# Mutations in a nanobody designed against a Ruegeria YybH family protein

The target is a YybH family protein from an unclassified Ruegeria.

Target sequence (possibly one domain of the protein): MRKLLTLGAFALTATAAFADDPVAELNAVNDAFNAGIAEQDVQGLLGLYRENTMWIEPGKPMTEGLDEARKLFEFVTSKNGDVTHSINHLFVSDDASLAVMIGDVNVKIESAGIDGHGTYLYVLDQVDDEWKIIGDMWNQVAE

Starting nanobody, numbered sequentially along the chain: EVQLVESGGGVVQPGGSLRLSCVASRIISSNSMFAWYRQTPGNQRDWLATIVTPDFQDYADSVKGRFTVSRDNAKNTVYLQMNSLRPEDTALYYCRDIGRYYWGQGTLVTVSS

The predicted pose of the binder on its target:
Amino acid sequence: MRKLLTLGAFALTATAAFADDPVAELNAVNDAFNAGIAEQDVQGLLGLYRENTMWIEPGKPMTEGLDEARKLFEFVTSKNGDVTHSINHLFVSDDASLAVMIGDVNVKIESAGIDGHGTYLYVLDQVDDEWKIIGDMWNQVAE
Amino acid sequence: EVQLVESGGGVVQPGGSLRLSCVASRIISSNSMFAWYRQTPGNQRDWLATIVTPDFQDYADSVKGRFTVSRDNAKNTVYLQMNSLRPEDTALYYCRDIGRYYWGQGTLVTVSS
């Protein structure tokens, strides 16, 4: 947002316009997840999450923290599993401090006989210009 | 339609063991996740254990180390091995295919001296 009086004095508003693309930034989080799975990078995957992330698996109580995520990512990567997230919906708060991402997950782990799909839901917050997952919920579609 | 039938409940003394079975009416898919729950009168069902694969299971703290969930897809069966049973384990026990939201009749476990 530039003032009409001075363009140079308000380059800050142009910079803010370039920095305010939360859709691109949230797509980058999704891309980082898919890359982390493909590269078997458990630490990189965990780095997408806040330390006190709410973790919501089907059929069991919610947990907090990274322990369940680490257990799952270690299992998937140890089996050379393929997990892919594709975004369907993004909802971003007016001030770009909070977002909800909903999409499709596909899972293939040949050694375990798994070839399934479902829906994932992220709640993310932006702190210090960085989006992190604060809630992760998913289901699996019954065959 | 797929139905799950729990069995193997009974009366046992504290410290004893029981093995519960959950038999599906159709072939169990390797993609299916199964869980065990229990319910006491007047309370909500409590989650106990989940099995995704033979190598990937999870347990509630109240039963960890005492209960073991397992699956045999060739027999269309999920098991709950319950060891070191306590009076507070007395409940109606249910299994569920997590992708399906049906409850069976359950199987009653009574732990009494």

All structures and binding effects described here are computed predictions, and none has been measured.

## CDR2 and CDR1 along the target's helices and strands

The first candidate, with the starting nanobody as its template, carries Asp55Tyr in CDR2. Asp55 forms a salt bridge with Lys79 on a target helix. Predicted affinity is much lower, and the template is unchanged. No reliable binding pose emerges, probably because tyrosine removes the charge that pairs with the lysine and adds considerable bulk.

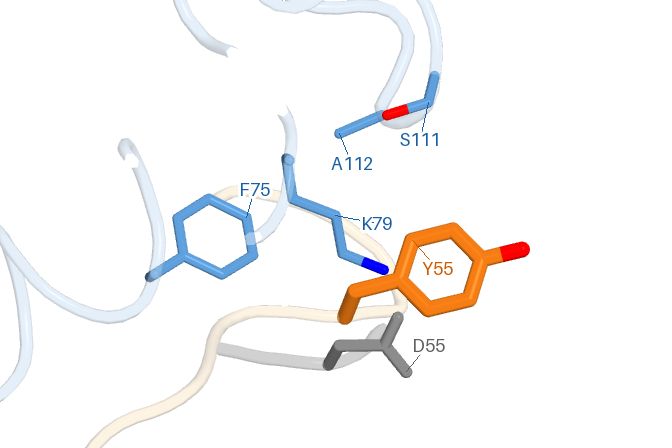
Asp55Tyr near target Phe75, Lys79, Ser111 and Ala112, with the old side chain in gray, the new one in orange and target residues in blue. The close-ups each come from a single predicted structure, whose polar contacts are dashed; the text counts only contacts that most of the models share.

Thr53Ile alters a nearby CDR2 residue that rests against the target's Phe75. The calculation disfavors it, so Thr53 stays. The complex cannot be modelled with confidence. Although isoleucine might seem a good partner for an aromatic ring, the space may suit only the smaller, more polar threonine.

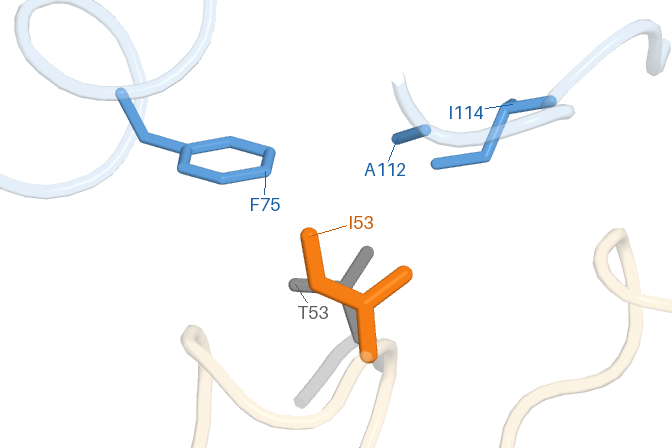
Thr53Ile with target Phe75, Ala112 and Ile114.

In CDR1, Asn31Ser shortens a well-connected residue. Asn31 lies against target Ile114 and Asp115, hydrogen bonds to the Asp115 backbone and to Glu143, and uses its own backbone to bond with Gln140. The mutation is predicted to weaken binding and is dropped. The pose is uncertain, but serine plausibly cannot reach as many partners as the amide does.

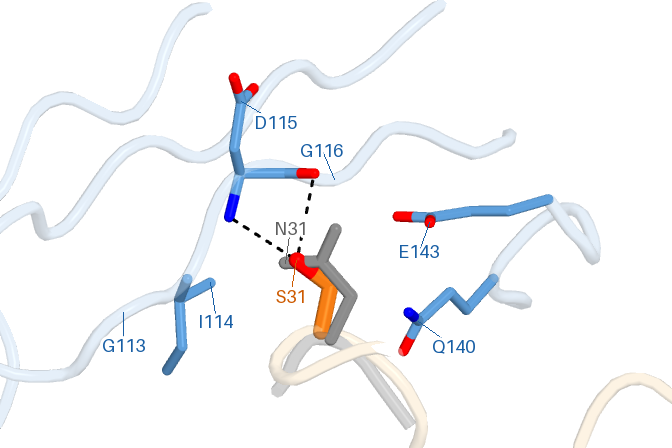
Asn31Ser beside target residues Gly113 to Gly116, Gln140 and Glu143.

Next door, Ser30Arg replaces a serine that touches the target's Gly113 and hydrogen bonds to its backbone. The modelled interaction gets far weaker, and the mutation is discarded. There is no dependable pose to inspect. A long, positively charged side chain may be hard to accommodate so close to the target's main chain.

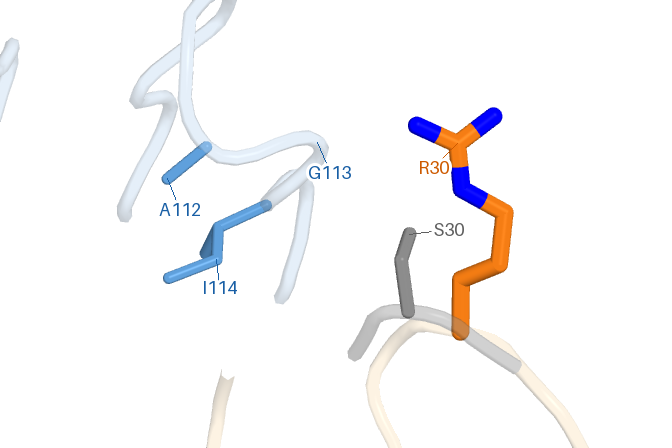
Ser30Arg with target Ala112, Gly113 and Ile114.

Asp58Tyr changes a CDR2 aspartate that forms salt bridges with target Lys60 and Lys71 while sitting close to the like-charged Glu68. This candidate is strongly disfavored by the calculation, and Asp58 is retained. Its placement on the target is unresolved. The likely explanation is that pairing with both lysines is worth more than any relief from repulsion by Glu68.

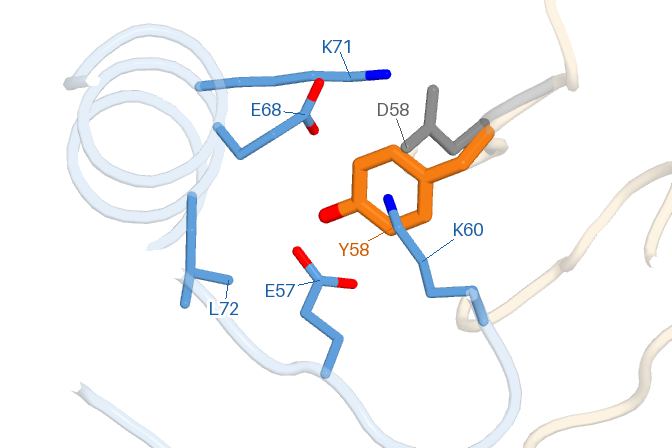
Asp58Tyr, laid onto the template's pose, among target Glu57, Lys60, Glu68, Lys71 and Leu72.

## CDR3 at the target's Pro58 loop, and CDR1 position 31

Arg96Tyr falls in CDR3, where the arginine only grazes the target's Gly59. Predicted affinity is essentially unchanged, so the template keeps Arg96. The tyrosine finds no lasting partner, while binder Asn31 loses its packing on Asp115 and binder Met33 its packing on Pro58. Position 96 appears to contribute little directly.

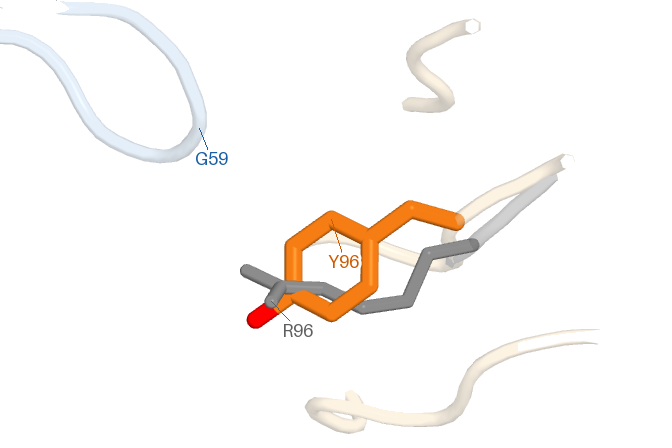
Arg96Tyr near target Gly59.

Further along CDR3, Gly99Phe adds a ring to a residue that makes only glancing contact with target Gln140 and Ala142. The modelled interaction gets stronger, and this candidate becomes the template. Phe99 settles against Pro58, Asn139, Gln140 and Ala142, although binder Met33 no longer packs on Pro58. The ring probably fills space that glycine leaves empty, and proline is a common stacking partner for aromatic side chains.

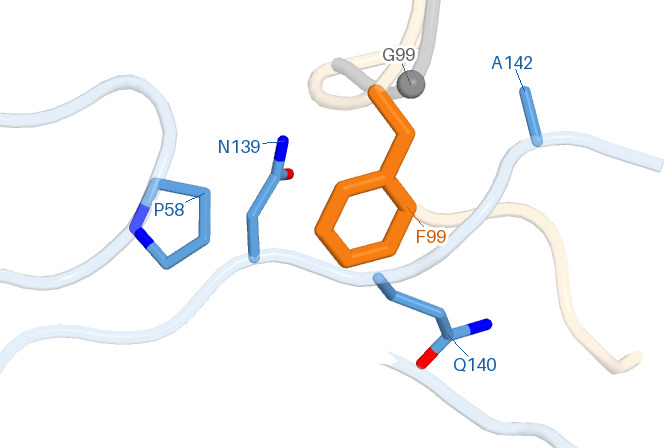
Gly99Phe with target Pro58, Asn139, Gln140 and Ala142.

Asn31Ser is now tested with Phe99 present. Here Asn31 packs on target Asp115, hydrogen bonds to its backbone and makes a main-chain bond to Gln140. Predicted affinity is lower, and the asparagine stays. Of these contacts, serine keeps only the bond to the Asp115 backbone. Elsewhere, binder Ser30 gains a bond to the Gly113 backbone and Thr53 packs on Ile114, but these gains apparently do not compensate.

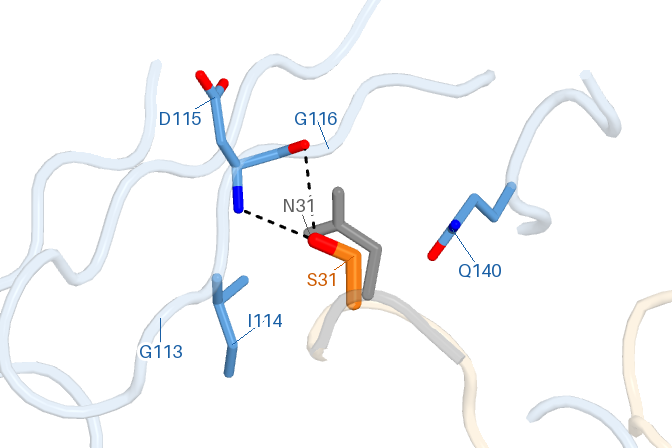
Asn31Ser in the Phe99 template, with target Gly113 to Gly116 and Gln140.

Phe99His exchanges the ring lying against target Pro58, Asn139, Gln140 and Ala142 for an imidazole. It is predicted to weaken binding sharply and is not adopted. The model gives no trustworthy arrangement of the two chains. Histidine is smaller and more polar than phenylalanine, which suggests that the site rewards nonpolar surface and that aromatic character alone is insufficient.

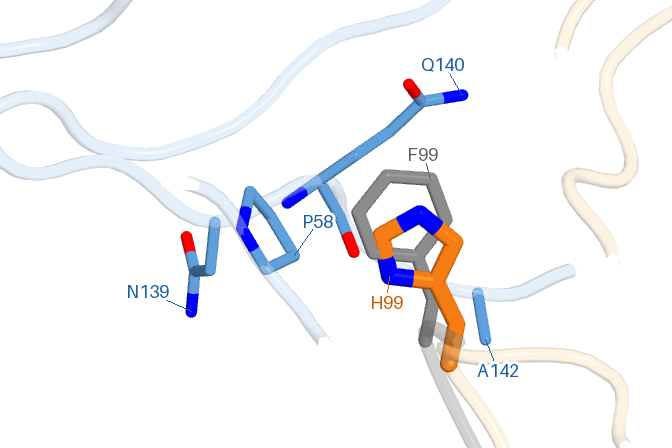
Phe99His with target Pro58, Asn139, Gln140 and Ala142.

Ile98Phe enlarges the adjacent CDR3 residue, which contacts Pro58 and Gly59 in the target loop. The calculation disfavors this heavily, leaving Ile98 in place. No convincing pose is found. A rigid ring may be too large here and could hold CDR3 away from the loop.

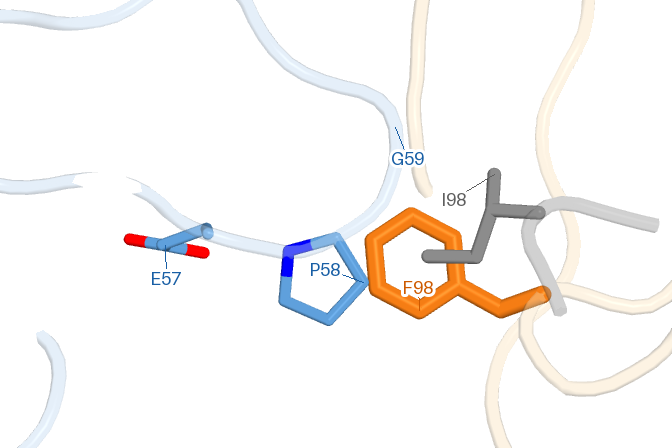
Ile98Phe beside target Glu57, Pro58 and Gly59.

Back in CDR1, Asn31Pro replaces the residue that packs on target Asp115 and hydrogen bonds with Asp115 and Gln140. The modelled interaction becomes much weaker, and the template stands. The binding mode is uncertain, but proline has neither a polar side chain nor a backbone NH, and it restricts the loop's shape. Any of these could disrupt the bonds along the target's strands.

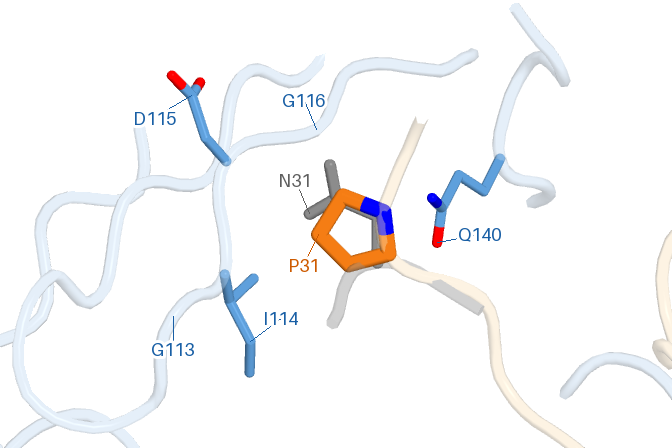
Asn31Pro with target Gly113 to Gly116 and Gln140.

Arg100Gln removes a positive charge from CDR3. Arg100 leans on target Ala142 and hydrogen bonds to the backbone of the terminal Glu143. The calculation shows no real preference, and arginine is kept. Gln100 makes no persistent contact, and binder Asn31 stops packing on Asp115. The arginine's contacts at the end of the target chain therefore seem to count for little.

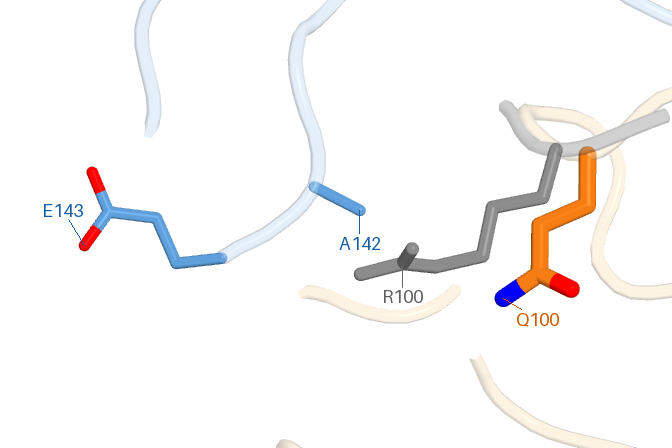
Arg100Gln near target Ala142 and Glu143.

Ile98Val trims a carbon from the side chain touching target Pro58 and Gly59. This mutation is predicted to strengthen binding and joins Phe99 in the template. Valine touches the same residues, so the contacts do not explain the gain. One possibility is that it fits more comfortably against the loop while preserving isoleucine's branch at the beta carbon.

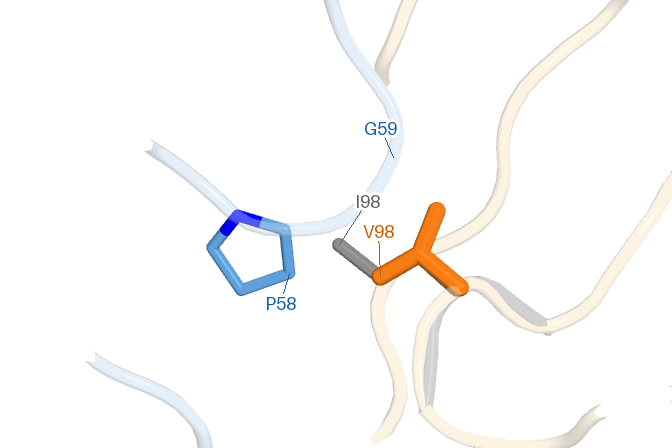
Ile98Val with target Pro58 and Gly59.

Phe99Tyr adds a hydroxyl to the ring, which in this template packs on target Pro58, Trp138 and Gln140. Predicted affinity falls, and Phe99 is retained. Tyrosine still meets Pro58 and Gln140 but trades Trp138 for Asn139, and it forms no hydrogen bond to the target. As with histidine, added polarity seems to carry a cost at this site.

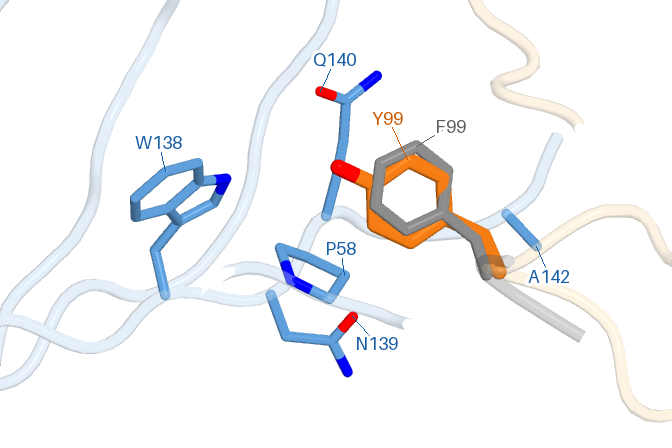
Phe99Tyr among target Pro58, Trp138, Asn139, Gln140 and Ala142.

Asn31Ser is next applied to the template containing Val98 and Phe99. Asn31 here packs on target Asp115 and hydrogen bonds to its backbone and to Glu143. The modelled interaction is about as strong as before, and the mutation is not carried forward. Serine keeps the Asp115 backbone bond and makes a main-chain bond to Gln140, which may offset the lost contacts. The cost of this substitution evidently depends on the surrounding design.

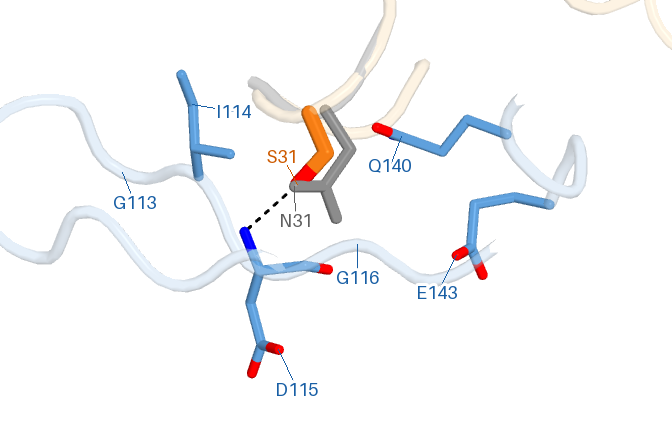
Asn31Ser in the Val98 and Phe99 template, with target Gly113 to Gly116, Gln140 and Glu143.

Val98Leu lengthens the residue resting on target Pro58 and Gly59 and moves its branch point outward. Predicted affinity is far lower, so valine remains. Leu98 touches Gly59 but loses Pro58. Because leucine and isoleucine are isomers, shape probably matters as well as size: the beta-branched residues suit this position, whereas leucine and phenylalanine do not.

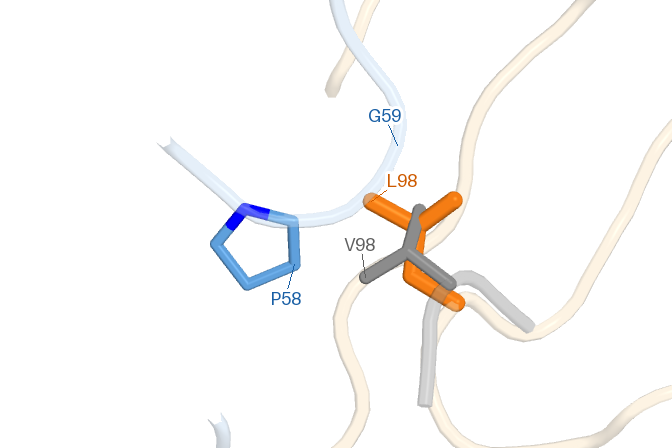
Val98Leu with target Pro58 and Gly59.

## CDR1 near the target's Ala112 and Glu143

Ser30Asn introduces an amide where the serine, in the current template, simply packs on target Gly113. The candidate is favored by the calculation and becomes the template. Asn30 hydrogen bonds to the backbone of Ala112, while binder Val98 loses its contact with Gly59. Asparagine may be just long enough to reach this backbone group without the bulk or charge of arginine.

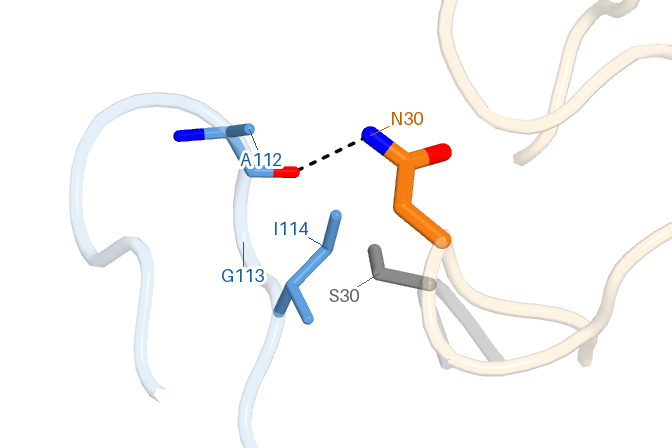
Ser30Asn beside target Ala112, Gly113 and Ile114.

Ser32Asp places a negative charge at a CDR1 position that only brushes the target's Glu143. The mutation is predicted to strengthen binding and is adopted. Asp32 has no consistent contact with the target, so the contacts leave this result unexplained. An effect on the shape of CDR1 is conceivable.

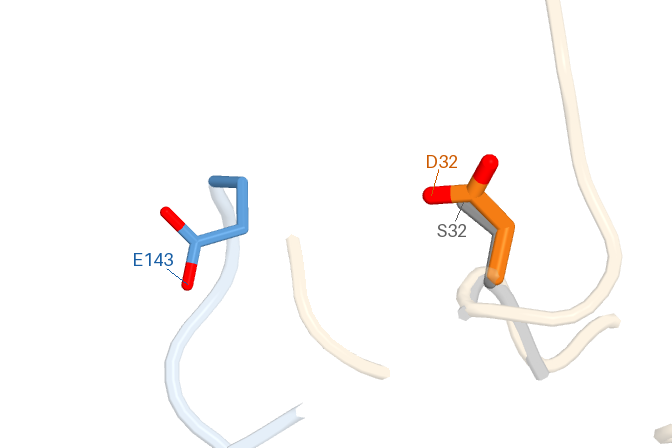
Ser32Asp near target Glu143.

## The assembled interface

The best design combines Ser30Asn, Ser32Asp, Ile98Val and Gly99Phe. Its predicted affinity is much higher than that of the starting nanobody, and its interface is modelled with confidence.

Final sequence: EVQLVESGGGVVQPGGSLRLSCVASRIISNNDMFAWYRQTPGNQRDWLATIVTPDFQDYADSVKGRFTVSRDNAKNTVYLQMNSLRPEDTALYYCRDVFRYYWGQGTLVTVSS

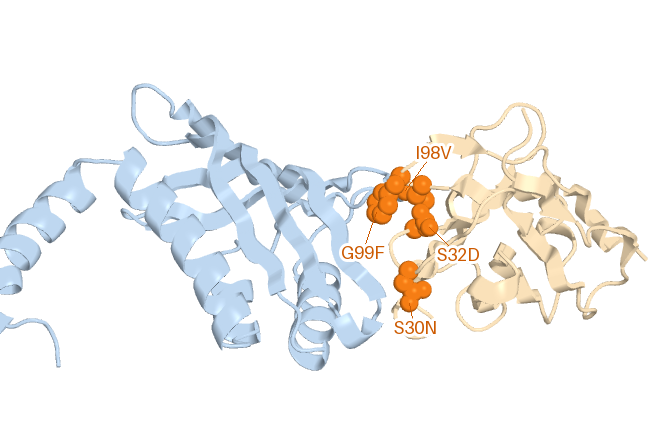
The whole final complex, with the target in pale blue, the binder in pale orange and the side chains that differ from the start as orange spheres.

On the target's lysine-bearing face, the predictions favor acidic CDR2 residues: Asp55 for Lys79, and Asp58 for Lys60 and Lys71. Tyrosine is very costly at either position. Binder Thr53, which ends up against Ile114, is preferred to isoleucine. Other binder residues support the modelled interface but are untested: Phe56 packs on Lys71, Leu72 and Phe75, Gln57 bonds to Lys71, and Tyr101 bonds to Asn139. In the framework, Tyr37 bonds to the Gly59 backbone and Trp47 covers Lys60 and Pro61.

Along the target's Ala112 to Asp115 stretch, the predictions favor modestly sized polar side chains that can bond to backbone, with asparagine at binder positions 30 and 31. Arginine at 30 and proline at 31 are best avoided, and serine at 31 is neutral at best. Aspartate is favored at 32, for reasons that remain unclear.

Around the target's Pro58, the predictions favor closely fitted nonpolar residues in CDR3. Position 98 does best with small, beta-branched valine and poorly with leucine or phenylalanine. Position 99 does best with phenylalanine, which spans Pro58, Gln140 and Ala142, and is penalized for the more polar rings of tyrosine and especially histidine. The substitutions tried at 96 and 100 make little predicted difference, so the fit at 98 and 99 deserves the most attention in this loop.